# Nanobody substitutions against a bacterial ABM domain-containing protein

Target, a bacterial ABM domain-containing protein: MSEYFAIVSFELNDKNLLNDWKVFSKEIDEDISQADGFISRDSGIDENGKVYCLVKWQSEAHQQNFRKQLEANENWPKTMERFGTIANMSTMTPNNLEVL

Starting nanobody, numbered sequentially along the chain: QVQLVETGGGLVQPGGSLRLSCTASGFTVEDYAMNWVRQAPGKGLEWLSGIIRVLGLSYYADSVKGRFTISRDNAKNTLYLQMNSLQPDDTAVYFCAKLERGGPGAFDPRNFDIWGQGTQVTVSS

Co-folded model of the target and the binder:
């Protein structure tokens, strides 16, 4: 069973929202740490101000199950609304990798 | 004044159902991971279920998965546990508890900082 990286990148709505992202991102860390098959999560920012989130899972199936649970959850619209106050959602780009 | 108050316990026959409520004062349940824990006579604490704060996902111990459902009503600041198909082994005092913010492991009662007084559930013929 191959481990799996789920990577998402996005631009902030405003450069001044970096601290707001750091707060929100830490809350996600605390929540996602409870998910079945979760290994690690890191968030970084590149020289152009683009934010990356890298989540490692025990398998692609674990990541897919987490995503399905998350998107089916009644809180999902509220979570995405809060995320959208920080992140430019039109720039959100996923990139999912099987670990070699 | 920070408080959790459980209600809804009682005596039920095997196969029956109960719905427990846990109302919070002094804090907002939506802002924390919230949990149900039980203690059967002469036994230690058993974590049953939790709902995490931001993502809102629900988790269950294998012993109750499929029979128990955790939920919250943020407008009423209340956590619920719907318990179906109850058996004598489910007899216990049931507590709701709040995870300390920033703490690891919503599934570890050692990290829960605010507890209710508990409500007795008895499953007997």
């Amino acid at each position: 069973m191959s481990e799996y990286f789920a990577i998402v990148s996005f631009e902030l709505n405003d450069k001044n929202l970096l601290n707001d992202w750091k707060v929100f991102s830490k809350e996600i860390d605390e929540d996602i740490s409870q998910a079945d098959g979760f290994i690690s999560r890191d968030s970084g920012i590149d020289e152009n101000g683009k934010v990356y989130c890298l989540v490692k899972w025990q398998s692609e199936a674990h990541q897919q199950n987490f995503r399905k649970q998350l998107e089916a959850n009644e809180n999902w619209p509220k979570t995405m609304e809060r995320f959208g106050t920080i992140a430019n959602m039109s720039t959100m780009t996923p990139n999912n990798l099987e670990v070699l | 004044q920070v408080q959790l108050v459980e209600t809804g316990g009682g005596l039920v026959q095997p196969g029956g159902s109960l719905r427990l409520s846990c109302t919070a004062s002094g804090f907002t349940v939506e802002d924390y991971a919230m949990n149900w824990v039980r203690q059967a006579p002469g036994k230690g604490l058993e974590w049953l279920s939790g709902i995490i704060r931001v993502l809102g996902l629900s988790y269950y111990a294998d012993s109750v998965k499929g029979r128990f459902t955790i939920s919250r009503d943020n407008a009423k600041n209340t956590l619920y546990l719907q318990m179906n198909s109850l058996q004598p082994d489910d007899t216990a005092v049931y507590f709701c508890a709040k995870l300390e913010r920033g703490g690891p492991g919503a599934f570890d009662p050692r990290n829960f900082d605010i507890w209710g007084q508990g409500t007795q559930v008895t499953v007997s013929s």

All structures and outcomes here are computed predictions, not measurements, and real binding may differ.

## Arg53Glu/Phe107His

Compared with the starting design, Arg53Glu/Phe107His is predicted to bind worse. It reverses a charge in the binder's CDR2 and puts a more polar ring in CDR3. Neither design docks reliably, so contacts cannot explain the result, and the two effects cannot be separated. The starting design remains the baseline.

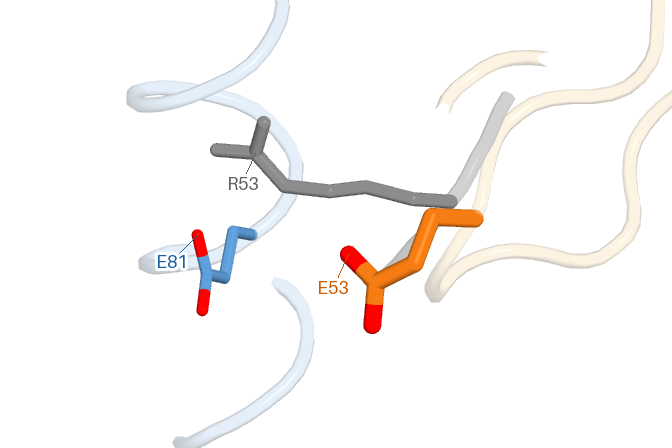
Arg53Glu near target Glu81, with the old binder laid onto the new pose, the old side chain in gray, the new one in orange and the target in blue. Throughout, dashed lines are the polar contacts of just the one model drawn; some don't hold up in repeat predictions, and the text doesn't count them.

## Leu57Phe

Leu57Phe seems to diminish predicted affinity. An aromatic ring replaces a branched side chain in CDR2, but the binder's placement is uncertain with either residue, leaving no structural explanation. Leu57 stays.

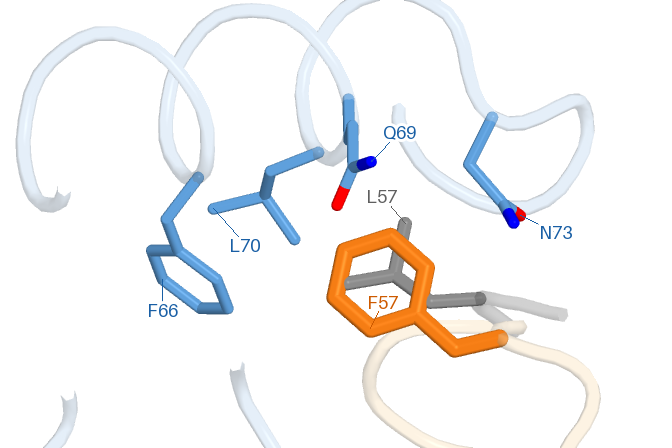
Leu57Phe with target Phe66, Gln69, Leu70 and Asn73.

## Glu100Ala

With the starting design as the baseline, Glu100Ala lowers computed affinity. Removing this CDR3 carboxylate still yields no well-defined complex, so the loss cannot be traced to a contact. The candidate is dropped.

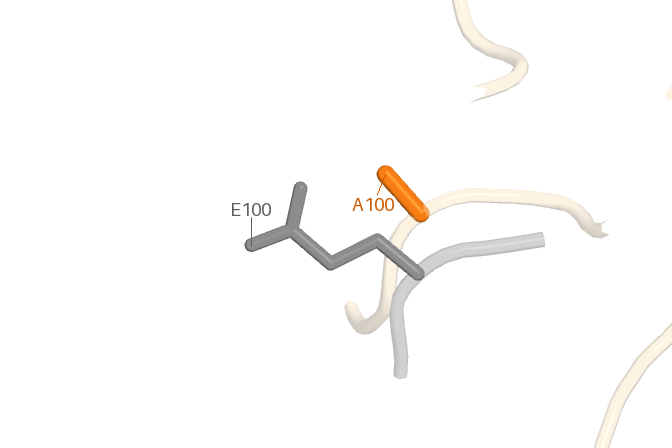
Glu100Ala, with no target residue close enough to be drawn.

## Ile52Gln

Predicted affinity for the Ile52Gln variant goes up sharply, and the binder now takes a well-defined position on the target. Gln52, in CDR2, rests against target Asp31 and hydrogen bonds to its backbone and to target Gln34. An amide can donate and accept hydrogen bonds where the isoleucine side chain can do neither, which plausibly anchors the loop on this polar stretch of helix. The candidate becomes the baseline.

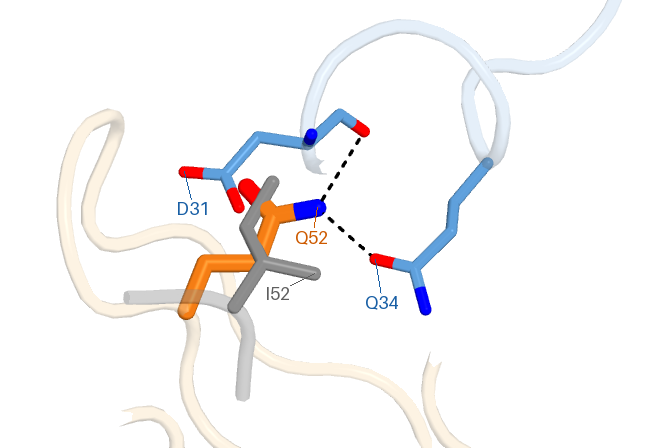
Ile52Gln with target Asp31 and Gln34.

## Leu55Phe

Leu55Phe is predicted to favor complex formation. In CDR2, Leu55 lies against target Asp31, Ile32, Phe66 and Leu70, and its backbone hydrogen bonds to Asp31. Phenylalanine keeps all of this and also reaches target Ile28, while binder Val54 gains contact with Asp31. The larger ring probably fills this mostly hydrophobic pocket between helices more completely. Phe55 is carried forward.

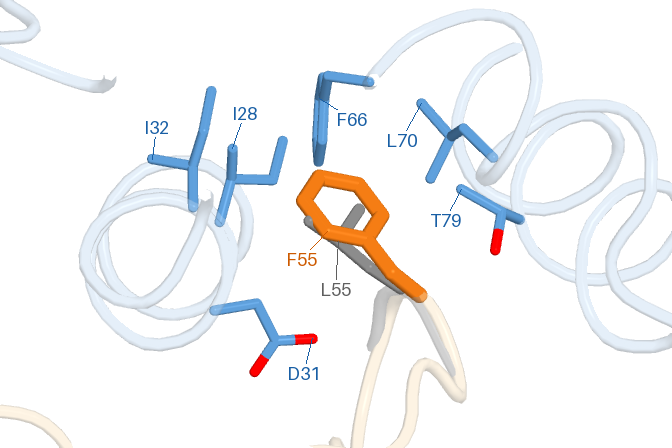
Leu55Phe with target Ile28, Asp31, Ile32, Phe66, Leu70 and Thr79.

## Gly56Asp

When Gly56Asp is modeled, the complex is destabilized. This CDR2 position keeps its backbone hydrogen bond to target Asn73 and now touches Asn75, and binder Arg53 gains a backbone bond to target Asp31. However, binder Val54 and Arg72 lose their hydrogen bonds to Asn75, and binder Glu30 no longer packs against target Lys78. The added side chain may disturb the network around Asn75. Gly56 stays.

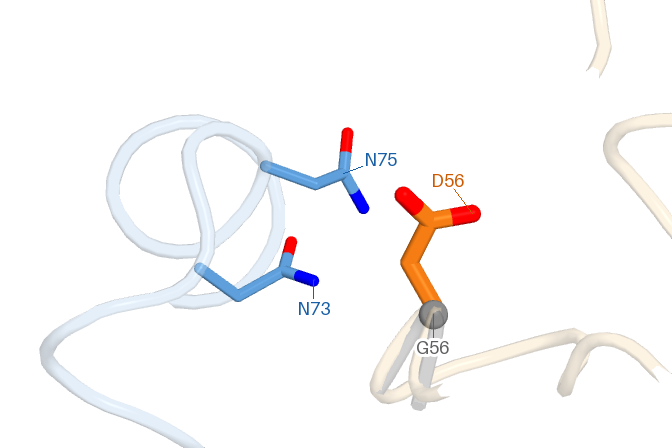
Gly56Asp with target Asn73 and Asn75.

## Phe55Ile

Against the baseline, Phe55Ile is predicted to bind far worse. Isoleucine still touches target Asp31 and Leu70 but gives up Ile28, Ile32 and Phe66. Binder Gln52 also loses its hydrogen bonds to target Asp31 and Gln34, and several new backbone bonds do not compensate. A short, beta-branched side chain appears unable to reach as far into the pocket as leucine or phenylalanine. Phe55 is retained.

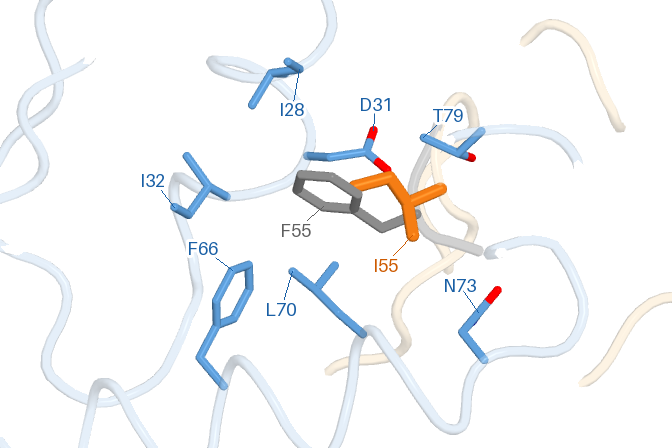
Phe55Ile with target Ile28, Asp31, Ile32, Phe66 and Leu70.

## Val54Tyr

Val54Tyr appears to weaken modeled binding. This CDR2 residue keeps its contact with target Phe24 and its backbone bonds to Asp31, Asn75 and Thr79. Its other packing moves from target Glu27 and Asp31 to Ile28, Thr79 and Arg82, and the hydroxyl bonds to the Thr79 backbone. Elsewhere, binder Arg72 loses its bond to target Asn75, and binder Glu30 its packing against target Lys78. Accommodating the ring may shift the binder at its neighbors' expense. Val54 stays.

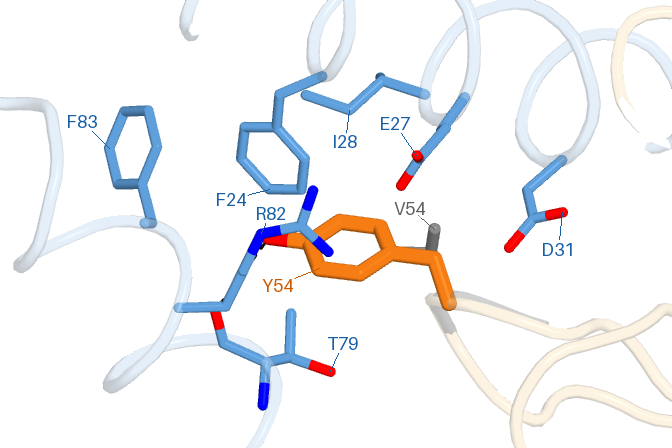
Val54Tyr with target Phe24, Glu27, Ile28, Asp31, Thr79 and Arg82.

## Glu30Asp

Glu30Asp, in the binder's CDR1, keeps predicted affinity at about the baseline level. The shorter side chain stops packing against target Lys78 but preserves the salt bridge to it, suggesting that length matters little while the charges can pair. The baseline keeps its glutamate.

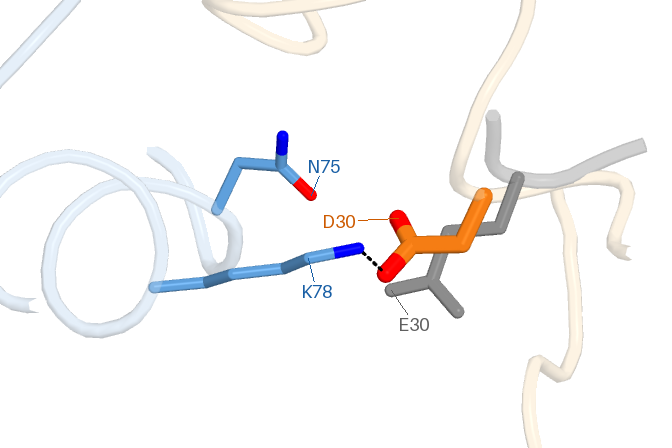
Binder Glu30Asp with target Asn75 and Lys78.

## Phe107Pro

Predicted affinity for the Phe107Pro variant stays about the same. Phe107, in CDR3, rests against target Gln34, which proline only grazes. Binder Arg53 also loses its salt bridge to target Glu30, and binder Glu30 its packing against target Lys78. The contacts do not explain why these losses are tolerated, but the aromatic ring seems dispensable. The substitution is not carried forward.

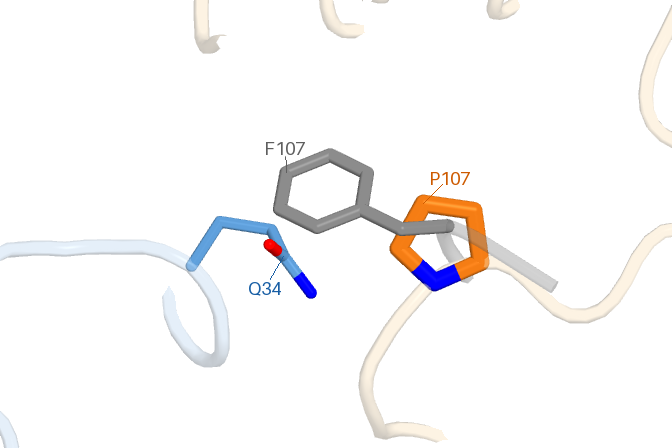
Phe107Pro with target Gln34.

## Arg101Glu

Arg101Glu is expected to favor complex formation. Neither residue holds a persistent target contact from this CDR3 position. Elsewhere, binder Arg53 gains a backbone hydrogen bond to target Asp31, while binder Gln52 loses its bond to target Gln34. That exchange does not clearly explain the gain, and the charge reversal may act indirectly through loop conformation. Glu101 joins the baseline.

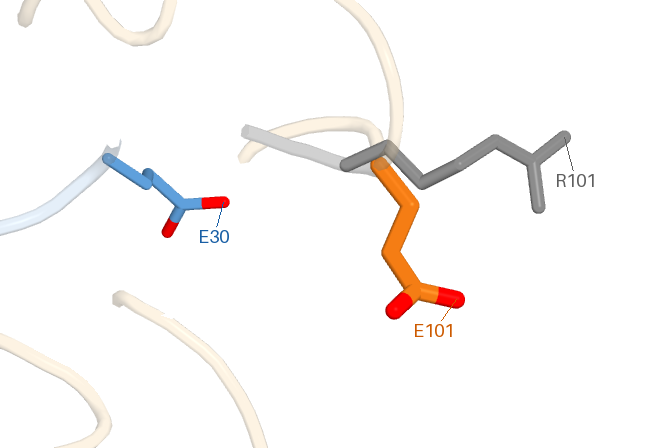
Arg101Glu with target Glu30.

## Gln52His

When Gln52His is modeled, the complex is strongly destabilized. Histidine lies against target Glu30 and Asp31 but lacks glutamine's hydrogen bond to the Asp31 backbone. Binder Arg53 and Val54 lose their backbone bonds to Asp31, and Phe55 trades target Ile32 for Thr79. Although binder Tyr59 gains bonds to Asp31, the rigid ring seems to unseat CDR2. Gln52 stays.

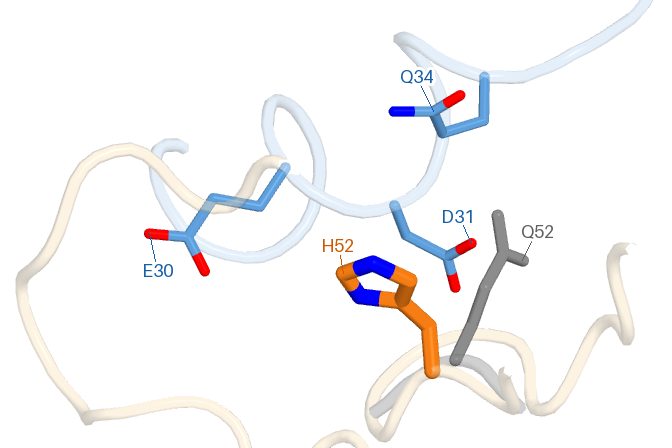
Gln52His with target Glu30, Asp31 and Gln34.

## Gln52Met

Gln52Met is computed to bind worse than the baseline. Methionine touches target Glu30, Asp31 and Gln34 without hydrogen bonding to them. Binder Phe55 again trades target Ile32 for Thr79, and binder Gly105 loses its backbone bond to Gln34. A flexible chain of similar length may fit more easily than histidine, but packing apparently cannot replace the amide. The candidate is dropped.

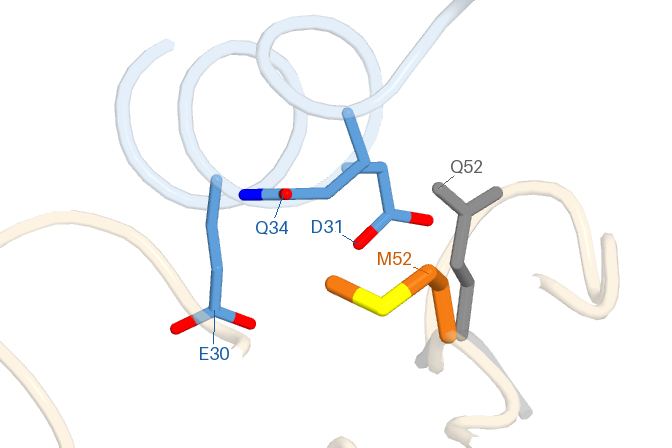
Gln52Met with target Glu30, Asp31 and Gln34.

## Arg53Lys

Arg53Lys seems to reduce predicted affinity. From CDR2, Arg53 forms salt bridges with target Glu27 and Glu30 and a backbone bond to Asp31, whereas lysine engages only Glu27. Binder Gln52 regains its bond to target Gln34, but binder Leu99 and Gly105 lose their target contacts. The broad guanidinium group probably spans the two carboxylates better than a single amine can. Arg53 is retained.

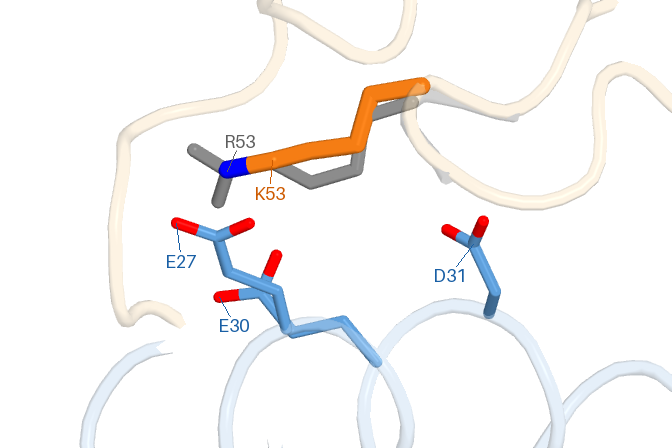
Arg53Lys with target Glu27, Glu30 and Asp31.

## Val54Asn

Relative to the baseline, Val54Asn greatly lowers computed affinity. Asparagine hydrogen bonds to target Glu27 and Arg82, but forfeits valine's packing against Phe24, Glu27 and Asp31 and its backbone bond to Asn75. Binder Gly105 also loses its bond to target Gln34. Together with the tyrosine result, this suggests that the site suits a compact, nonpolar side chain. Val54 stays.

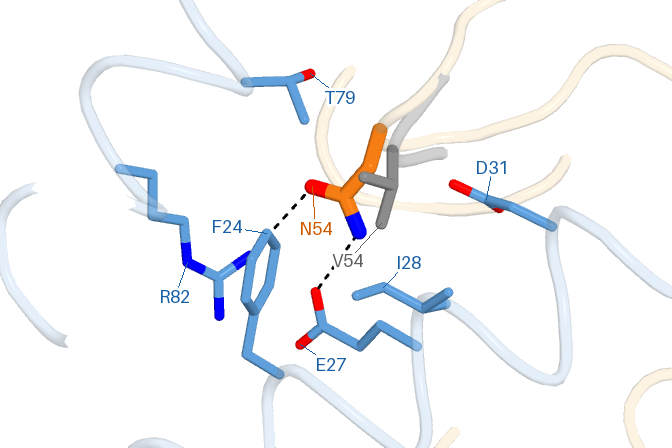
Val54Asn with target Phe24, Glu27, Asp31, Thr79 and Arg82.

## Leu99Trp

Predicted affinity for the Leu99Trp variant falls steeply. Leu99, in CDR3, sits against target Glu30, while tryptophan finds no lasting contact. The backbone bonds from binder Arg53 to target Asp31 and from binder Gly105 to target Gln34 also disappear. The indole may be too large to fit without rearranging the loops. The baseline is unchanged.

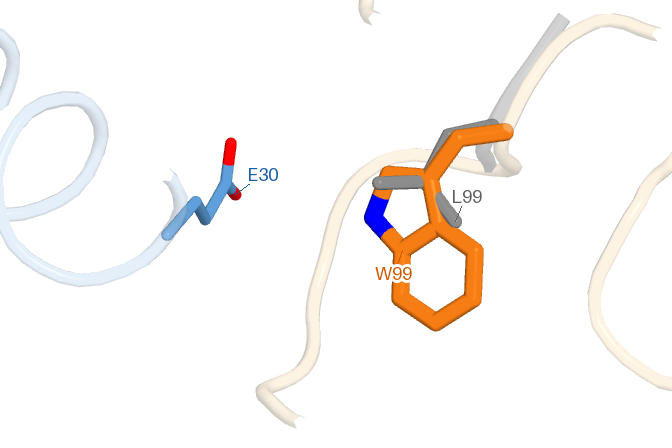
Leu99Trp with target Glu30.

## Gly103Leu/Gly105Asn

Gly103Leu/Gly105Asn is predicted to favor complex formation. Both positions lie in CDR3, and residue 103 has no stable target contact before or after. Gly105 bonds to target Gln34 through its backbone, whereas Asn105 bonds through its side chain and adds packing. Binder Gln52 recovers its own bond to Gln34, and Phe55 adds target Thr79. Asn105 has the more visible role, but Leu103 could shape the loop, so neither can be credited alone. Both enter the baseline.

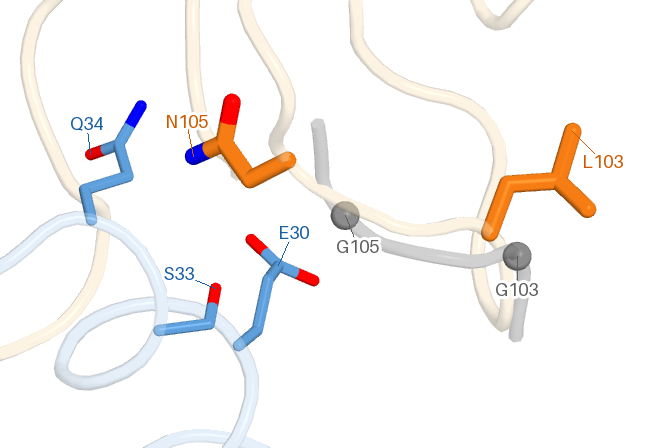
Gly103Leu/Gly105Asn with target Glu30, Ser33 and Gln34.

## Gly56Arg

When Gly56Arg is modeled, the complex is greatly destabilized. Arginine keeps the backbone bond to target Asn73, touches Asn75 and bonds to Thr79, but brings a positive charge close to Lys78. Binder Glu101 also nears the like-charged target Glu27, and Gln52 loses its bond to target Gln34, although Asn105 gains backbone bonds. As with aspartate, binder Val54 loses its bond to Asn75. Since both charges fare poorly, crowding is a likely shared cause, perhaps compounded here by repulsion. Gly56 stays.

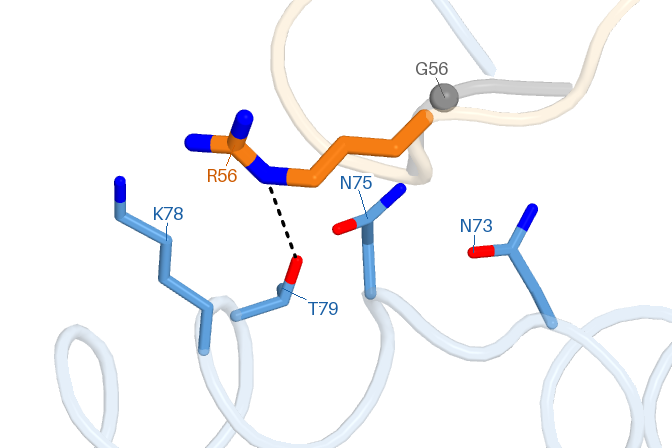
Gly56Arg with target Asn73, Asn75, Lys78 and Thr79.

## Ile52Gln/Leu55Phe/Arg101Glu/Gly103Leu/Gly105Asn

The best design overall combines these five substitutions. It has a confidently modeled interface and is predicted to bind far better than the starting nanobody.

Final sequence: QVQLVETGGGLVQPGGSLRLSCTASGFTVEDYAMNWVRQAPGKGLEWLSGIQRVFGLSYYADSVKGRFTISRDNAKNTLYLQMNSLQPDDTAVYFCAKLEEGLPNAFDPRNFDIWGQGTQVTVSS

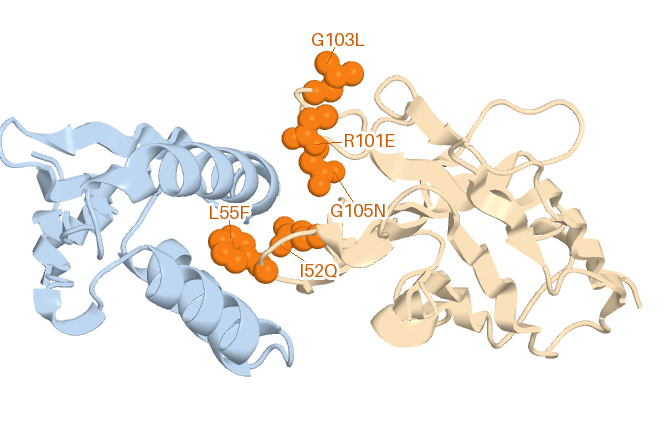
The whole final complex, with the target in pale blue, the binder in pale orange and side chains that differ from the start as orange spheres.

The predictions favor an interface carried by the binder's CDR2. They prefer glutamine at 52 to hydrogen bond with target Asp31 and Gln34, arginine at 53 to bridge target Glu27 and Glu30, and a compact, nonpolar valine at 54 against target Phe24. At 55 they favor phenylalanine, in the pocket lined by target Ile28, Ile32, Phe66 and Leu70, and at 56 a glycine that leaves room beside target Asn75.

Around this core, the favored binder has Leu99 against target Glu30, Glu101 in place of arginine, and Leu103 together with Asn105, which meets target Gln34. Binder position 30 accepts either acidic residue opposite target Lys78, and 107 tolerates proline. The predictions argue against replacing the amide at 52, using lysine at 53, adding bulk at 54, 56 or 99, making 54 polar or shrinking 55. New contacts tend not to pay when they displace CDR2's existing packing and hydrogen bonds.